The target is the large ribosomal subunit protein uL23 from the Microgenomates group of bacteria.

Target sequence: MNRDIIIAPLISEKSMNNAGLGKFTFKVSKKADKKQIKKEIEERFKVDVLSVATTIIKGKKRRFGAKRIEVALPSFKKAIVKLKPGQKIDLFDASQDQSQTR

The starting design is a minibinder of 84 residues: DYYYYGYAYWVALNININGKTFKTLVLAYIDKDGKYVAYEVYVKLKNGKIKKRVYVKKLPKSEKEFRRIARRLARKAVKEILNQ

A model of the two together, with the target as the first chain:
């Protein structure tokens, strides 16, 4: 339900390697605690979370495109969740969002 | 799904080009001024590697328009990667 807690998946070589170990990484609200993160991940992805590790990541500025538009990415909390063995979150699973009219 | 500080959106899309399906993930971030969105498009290749393209567009007027833009950019990213 509460999308304000989970901001976005964190995609990097390290986070994708962790997925093979049953660990999944998200950018979350700095205000969210581990209990809230666990509940939100379990509800959204229908999985069982065994543990949550969090770290604050300092924001950085990025420049994009030929117009050199600068985007300031605020600080966020990185959450690594470990799932019950045999469970996974497939960030590339389009089954819920494959509607052609959306 | 809005960017952090309230406006982050992501969507996974299957993109079909020339009979082949490519799995993609689009992450969208709104800049601090609220005028532009940076779309990070990740394309998963058959060998397991992930390639990334980034596009900057004006803020969409609705979630429906946002999803339409995300799909268009996902398709564009796949085409650009195939032409490399």
């Amino acid at each position: 339900m509460n999308r304000d807690i989970i901001i976005a998946p964190l995609i990097s070589e390290k986070s994708m390697n962790n997925a093979g170990l049953g660990k999944f990484t998200f950018k979350v609200s700095k205000k969210a605690d581990k209990k809230q993160i666990k509940k939100e991940i379990e509800e959204r992805f229908k999985v069982d979370v065994l543990s949550v590790a969090t770290t604050i990541i300092k924001g950085k500025k990025r420049r994009f495109g030929a117009k050199r538009i600068e985007v300031a990415l605020p600080s966020f909390k990185k959450a690594i969740v470990k799932l019950k063995p045999g469970q996974k979150i497939d960030l590339f699973d389009a089954s819920q969002d494959q509607s052609q009219t959306r | 799904d809005y960017y952090y500080y309230g406006y982050a959106y992501w969507v996974a899309l299957n993109i079909n080009i020339n009979g082949k399906t490519f799995k993609t993930l689009v992450l969208a971030y709104i800049d601090k001024d609220g005028k532009y969105v940076a779309y990070e498009v990740y394309v998963k290749l058959k060998n397991g590697k992930i390639k990334k393209r980034v596009y900057v567009k004006k803020l969409p007027k609705s979630e429906k328009e946002f999803r339409r833009i995300a799909r268009r950019l996902a398709r564009k990213a796949v085409k650009e990667i195939l032409n490399q």

The site on the target includes a strand carrying Ile7, Ala8 and Pro9, a hydrophobic group of Ile11, Met16 and Phe92, and another of Phe64, Ile69, Val71 and Leu73. Target Lys27 and Asp97 offer charged partners. The binder meets this surface mainly with four strands. All structures and binding outcomes here are computational estimates, and none has been measured. Each variant is made from, and compared with, the best design so far, called the incumbent.

## Variant 1

Is Ala12Pro + Lys46Pro + Leu59Arg expected to increase the binder's affinity?

Prediction: No change is expected, so the starting design remains the incumbent. On the binder's first strand, proline keeps alanine's contacts with target Phe92 and Ala94 and adds Asp93, while the pose shifts. Neither loop position, 46 or 59, engages the target steadily before or after.

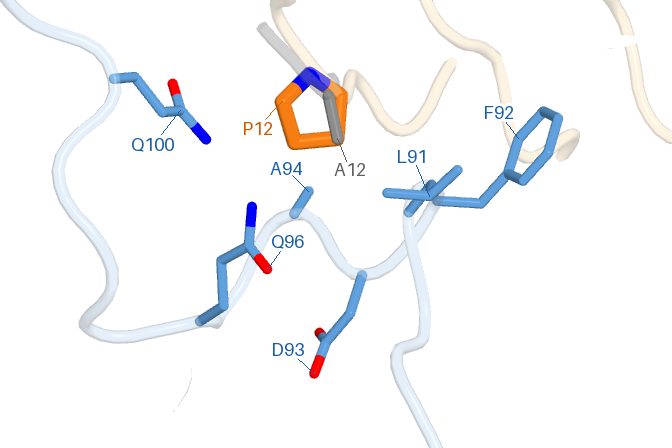
Ala12Pro near target Phe92, Asp93 and Ala94, with the old side chain gray, the new one orange and target residues blue. Only one of the repeated predictions is pictured each time, with dashes for its possible hydrogen bonds; only those that persist from model to model count as bonds in the text.

## Variant 2

Would Asn16Glu strengthen the binder's grip?

Prediction: No, modelled binding stays roughly where it was, and the edit is dropped. The pose moves, but neither side chain at this first-strand position holds a contact, so the new charge apparently finds no partner.

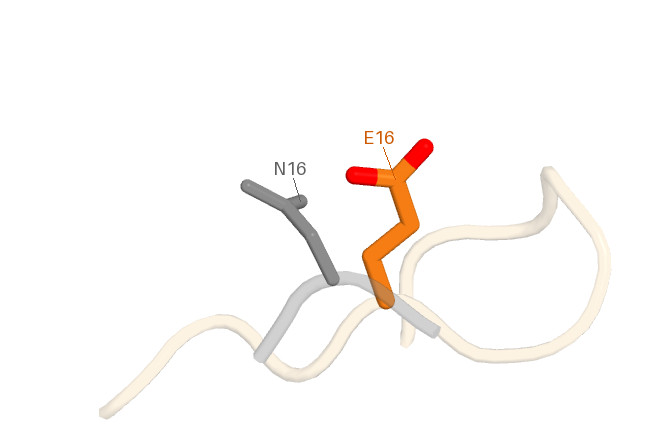
Asn16Glu, with no target residue close enough to draw.

## Variant 3

Does Ala38Ile affect how the binder binds?

Prediction: It seems to: computed binding improves, and this variant becomes the incumbent. On the third strand, alanine reaches only target Phe64, whereas isoleucine also reaches Val71 and Leu73. The larger branched side chain probably fills this hydrophobic patch better. The pose also adjusts, and binder Tyr29 now rests against target Lys27.

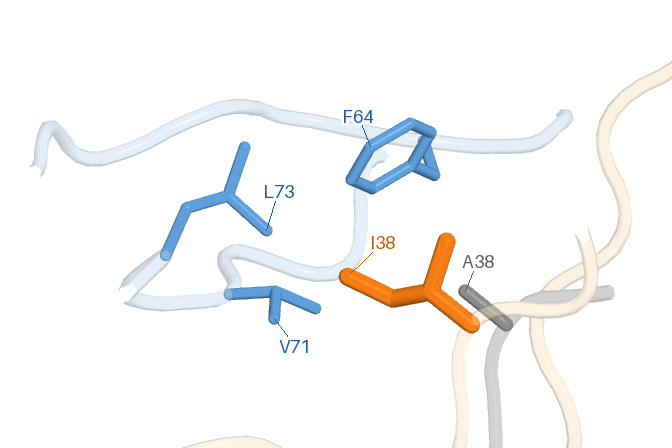
Ala38Ile with target Phe64, Val71 and Leu73.

## Variant 4

Is Ala12Pro + Ile17Val + Lys64Arg predicted to be the better binder?

Prediction: No, it is predicted to be worse, and the incumbent stays. Proline again adds target Asp93 to Phe92 and Ala94. Binder positions 17, on the first strand, and 64, in the helix, have no lasting contacts either way. The contacts do not explain the decline, and no single edit can be blamed.

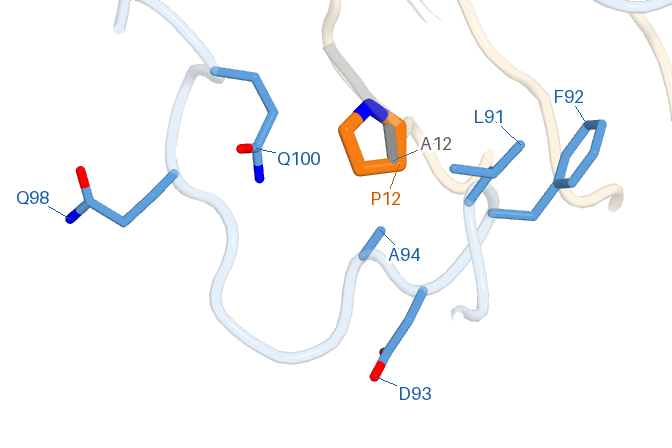
Ala12Pro beside target Leu91, Phe92, Asp93 and Ala94.

## Variant 5

Suppose Leu27Ile were present. Would the binder become poorer?

Prediction: No, it is expected to be about as good, and the incumbent stands. On the second strand, leucine touches target Ala8 and Pro9, while its isomer touches only Pro9. Binder Tyr29 trades its hydrogen bond and packing with target Lys27 for contact with Leu73. Either aliphatic shape seems acceptable here.

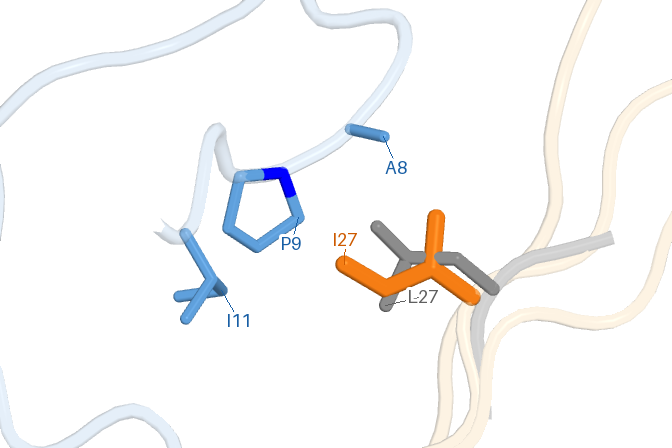
Leu27Ile with target Ala8, Pro9 and Ile11.

## Variant 6

Is Glu40Lys worth synthesizing if the goal is tighter binding?

Prediction: No, it is predicted to bind worse and is discarded. The third-strand glutamate has no steady contact, but lysine puts a positive charge close to target Lys27, making repulsion a likely cause. Binder Trp10 also loses target Ile7. A position can matter through its charge even without a firm contact.

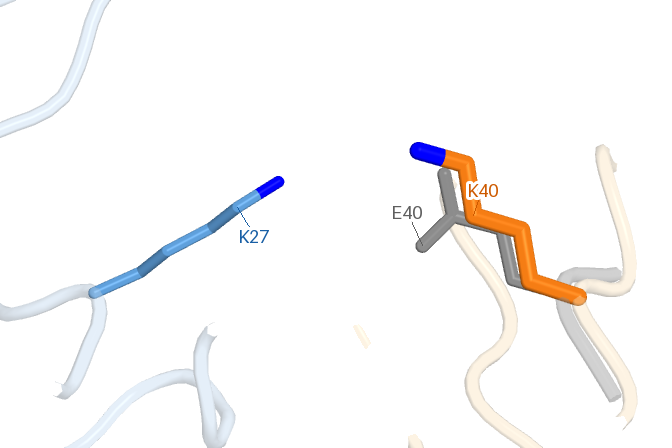
Glu40Lys near target Lys27.

## Variant 7

Is Lys23Met + Ile38Val + Arg67Ala expected to raise affinity?

Prediction: No change is expected, and none of the edits is kept. Methionine lies against target Phe92 as the second-strand lysine does, suggesting that the hydrocarbon chain supplies this contact. The shorter valine keeps target Phe64 and Val71 but loses Leu73. In the helix, alanine gives up only a glancing touch on target Gln98.

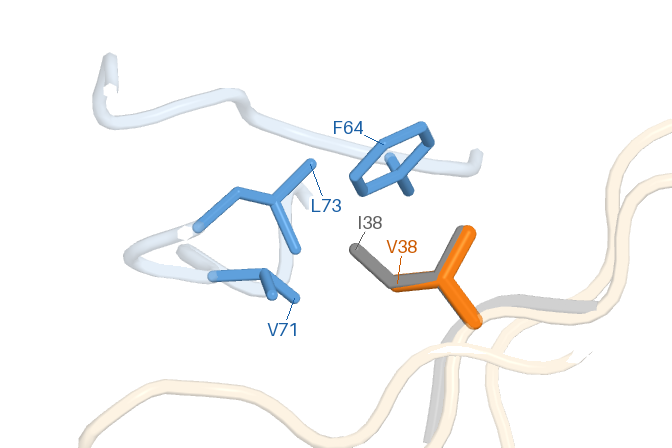
Ile38Val with target Phe64, Val71 and Leu73.

## Variant 8

Would Leu27Arg + Tyr42Phe + Arg67Phe tighten the grip?

Prediction: No, the modelled grip is far weaker, and the incumbent stays. Beforehand, binder Leu27 covers target Ala8 and Pro9, third-strand Tyr42 covers target Ile11 and Phe92, and helical Arg67 grazes target Gln98. The variant cannot be placed reliably, so its contacts are unknown. Burying arginine's charge against a nonpolar strand is a plausible cost, but the other edits may contribute.

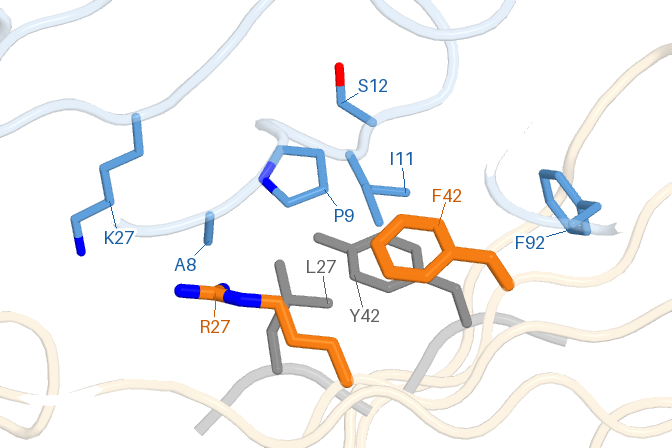
Tyr42Phe and Leu27Arg with target Ala8, Pro9, Ile11 and Phe92.

## Variant 9

Does Tyr4Trp + Trp10His + Arg67Asn make a difference to binding?

Prediction: It seems to: computed binding weakens, so the edits are dropped. On the first strand, tryptophan spans target Ile6 through Pro9, whereas histidine reaches only Pro9, in a shifted pose. Loop position 4 has no steady contact either way, and asparagine loses arginine's faint touch on target Gln98. Reduced hydrophobic coverage at position 10 is the likeliest cause, though it is not isolated.

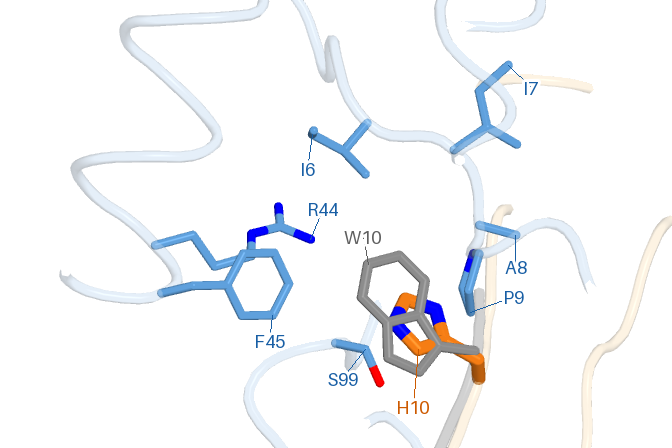
Trp10His with target Ile6, Ile7, Ala8 and Pro9.

## Variant 10

Is Tyr9Phe + Leu27Ile predicted to outperform the incumbent?

Prediction: No, it is predicted to be comparable and is not adopted. Without its hydroxyl, first-strand residue 9 no longer meets target Gln100 and Thr101. Isoleucine again keeps target Pro9 but not Ala8, and the binder repositions. The contacts near the end of the target chain appear dispensable.

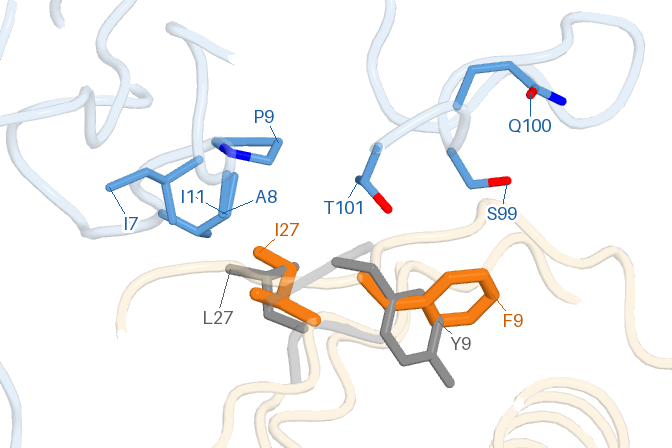
Leu27Ile and Tyr9Phe with target Ala8, Pro9, Gln100 and Thr101.

## Variant 11

Suppose the binder carried Asp1Ser + Leu27Ile. Would it be poorer?

Prediction: No, it is expected to be better, and both edits enter the incumbent. As in variant 5, isoleucine retains target Pro9 alone, and binder Tyr29 moves from target Lys27 to Leu73. Since Leu27Ile alone changes little, the comparison points to Asp1Ser, at least in this pairing. Neither terminal residue has a steady contact, so the contacts leave the gain unexplained.

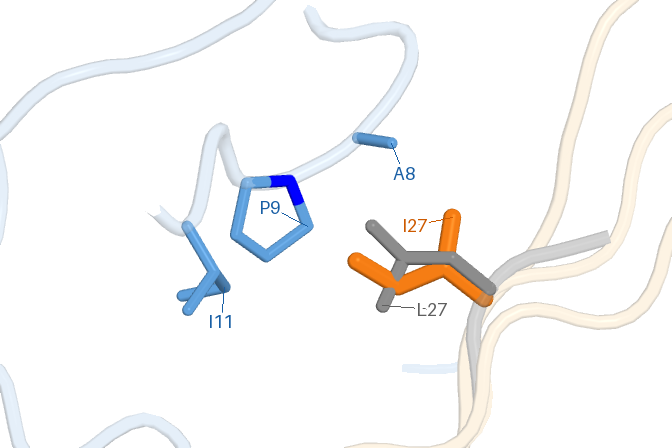
Leu27Ile beside target Ala8, Pro9 and Ile11.

## Variant 12

Is Ile27Gly + Lys32Ile worth making for tighter binding?

Prediction: No, weaker binding is expected, and the incumbent holds. Glycine gives up target Pro9. At loop position 32, isoleucine preserves lysine's packing and backbone hydrogen bond with target Ala72, adding Leu73 and Pro74.

Elsewhere, binder Leu25 gains target Pro9, and binder Glu40 and Arg67 form salt bridges with target Lys27 and Asp97, respectively. Binder Ile38 loses target Phe64, and binder Tyr9 loses target Ser99. Glycine may leave a gap and loosen its strand, outweighing the new contacts, although neither edit is tested alone.

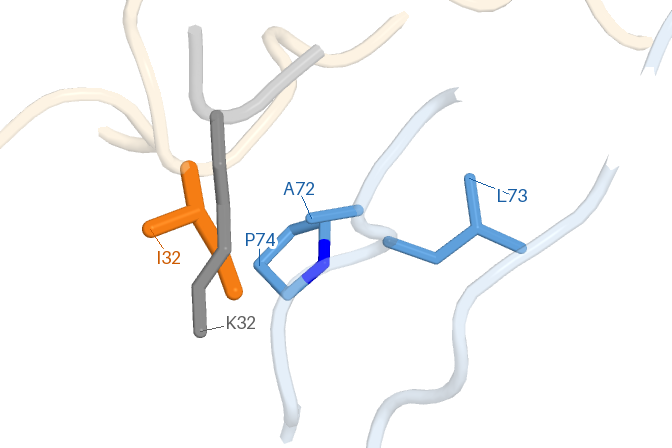
Lys32Ile with target Ala72, Leu73 and Pro74.

## Variant 13

Is Trp10Ile + Lys44Met + Ile50Tyr expected to increase affinity?

Prediction: No, a large decrease is expected, and the variant is set aside. Isoleucine keeps target Ala8 and Pro9 and adds Ser95, but loses Ile6, Ile7 and Gln98. Third-strand methionine preserves lysine's contact with target Phe92. On the fourth strand, tyrosine keeps target Met16 and exchanges Phe92 for Ile11, Ser12 and a hydrogen bond to the Glu13 backbone.

In the altered pose, binder Tyr29 regains its hydrogen bond to target Lys27, but binder Ala12 and Leu25 lose target Ala94 and Ile11, respectively. Shrinking one hydrophobic residue while enlarging another may spoil the sheet's fit.

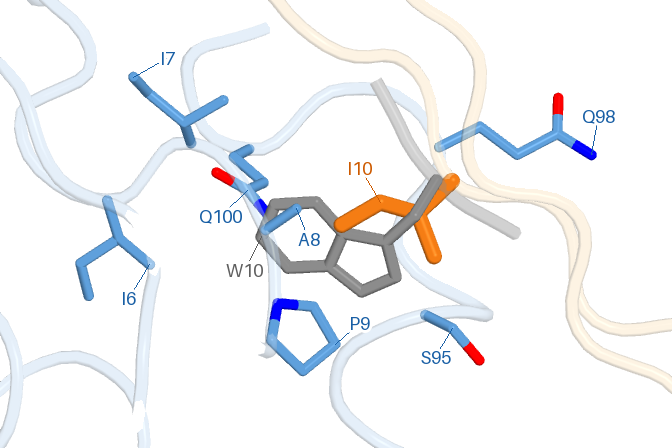
Trp10Ile with target Ile6 through Pro9, Ser95 and Gln98.

## Variant 14

Would Thr24Trp strengthen the binder's hold?

Prediction: No, the modelled hold weakens, and threonine stays. Both side chains at this second-strand position merely brush target Phe92, so the large ring brings no extra packing. Binder Tyr9 loses target Ser99, but the contacts offer no clear explanation.

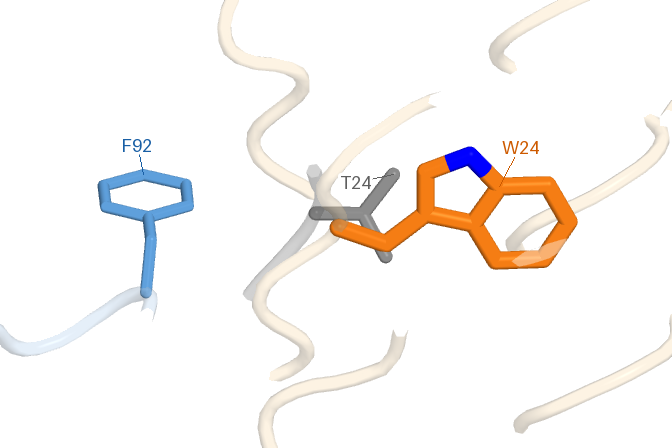
Thr24Trp near target Phe92.

## Variant 15

Does Asp33Lys + Lys51Glu + Leu59Arg affect binding?

Prediction: It seems to: computed binding improves, and all three edits join the incumbent. Loop positions 33 and 59 and fourth-strand position 51 have no stable contacts before or after. Elsewhere, binder Tyr29 leaves target Leu73 to hydrogen-bond and pack with Lys27, and binder Arg67 gains a salt bridge to target Asp97. Binder Tyr9 and Asp31 release target Ser99 and Val71, respectively. The redistributed charges may act indirectly, and no one edit can take the credit.

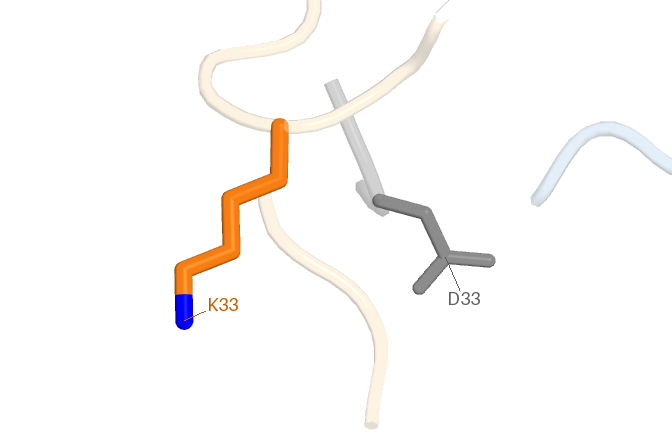
Asp33Lys, with no target residue near enough to show.

## Variant 16

Is the Phe22Tyr variant predicted to be the better binder?

Prediction: No, it is predicted to be comparable, and phenylalanine stays. Neither ring at this second-strand position engages the target. The salt bridge from binder Arg67 to target Asp97 disappears, which suggests that it is not essential.

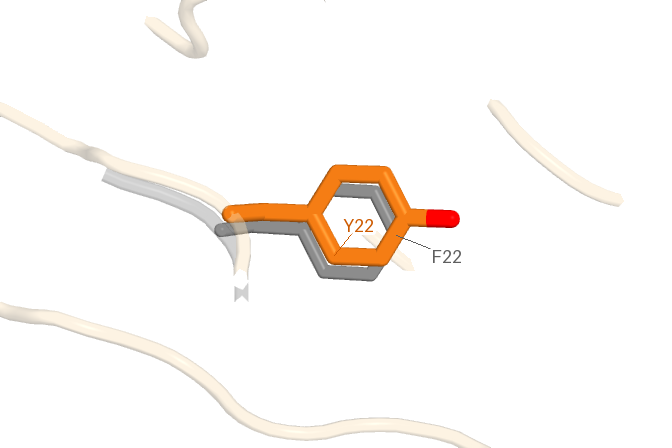
Phe22Tyr, with no target residue within drawing distance.

## Variant 17

Suppose Tyr2Asn + Ile38Val were present. Would binding suffer?

Prediction: No, it is expected to be about as good, and the incumbent remains. Loop position 2 has no steady partner either way. Valine again holds target Phe64 and Val71 without Leu73, while binder Ile50 loses target Met16. As in variant 7, the smaller branched residue seems to cover enough of the patch.

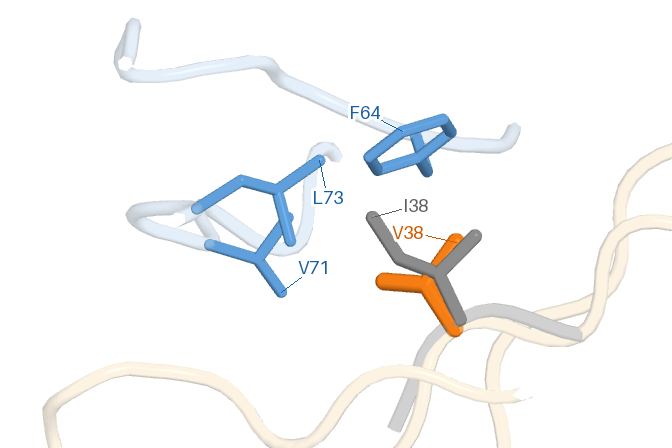
Ile38Val beside target Phe64, Val71 and Leu73.

## Variant 18

Is Tyr2Asp + Trp10Phe worth synthesizing for a tighter complex?

Prediction: No, it is predicted to bind worse and is not kept. Aspartate gives the previously unengaged position 2 a salt bridge to target Lys30. Phenylalanine touches target Ala8 and Pro9, just as tryptophan does in this incumbent. Its smaller ring may bury less surface, but the contacts do not settle which edit is responsible.

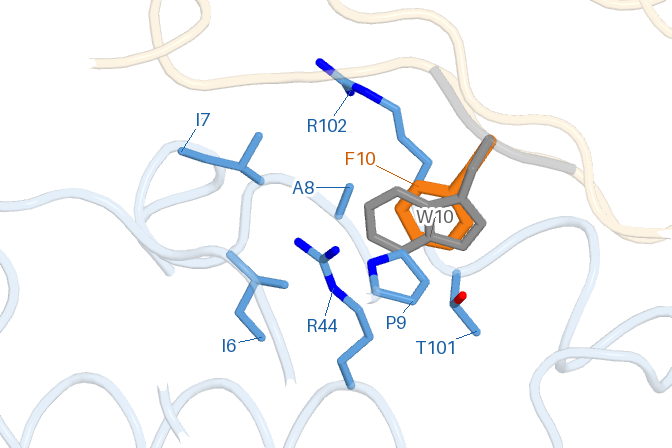
Trp10Phe with target Ile6, Ile7, Ala8 and Pro9.

## The resulting design

The best design overall is variant 15, which carries Asp1Ser + Leu27Ile + Asp33Lys + Ala38Ile + Lys51Glu + Leu59Arg. It is predicted to bind far better than the starting design, and its interface is modelled with confidence.

Final sequence: SYYYYGYAYWVALNININGKTFKTLVIAYIDKKGKYVIYEVYVKLKNGKIEKRVYVKKRPKSEKEFRRIARRLARKAVKEILNQ

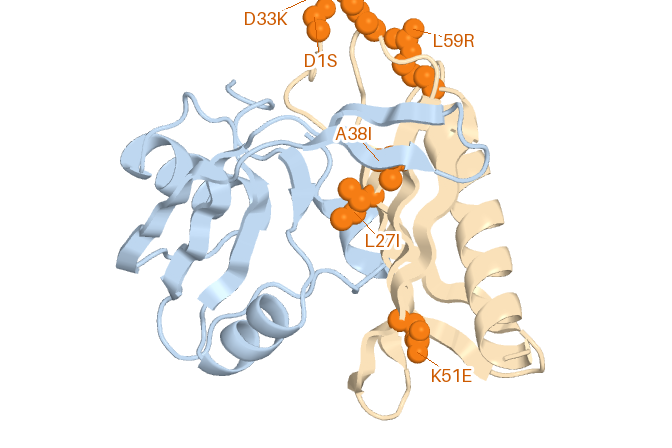
The final complex, with the target pale blue, the binder pale orange and side chains that differ from the start as orange spheres.

## What does this target want?

The predictions favor a broad, largely hydrophobic sheet face. Over target Ala8 and Pro9, they favor tryptophan at binder position 10 and leucine or isoleucine at 27. At 38, isoleucine improves on alanine against target Phe64, Val71 and Leu73, and valine appears tolerated. Binder Tyr36, Val54 and Val56, never edited, cover the rest of that patch.

Around target Phe92, the best model places binder Ala12, Leu25, Tyr42 and Ile50 alongside Lys23 and Lys44. Its polar links join binder Tyr29 to target Lys27 and binder Arg67 to target Asp97, though each can be lost with little predicted cost. Edits without direct contacts also deserve attention, since two of the predicted gains involve them.

The predictions argue against lysine at binder position 40, near target Lys27, and against tryptophan at 24. They also caution against smaller residues at 10 and arginine or glycine at 27, although that evidence comes from combined edits. Overall, they favor preserving the hydrophobic coverage over trading it for new contacts elsewhere.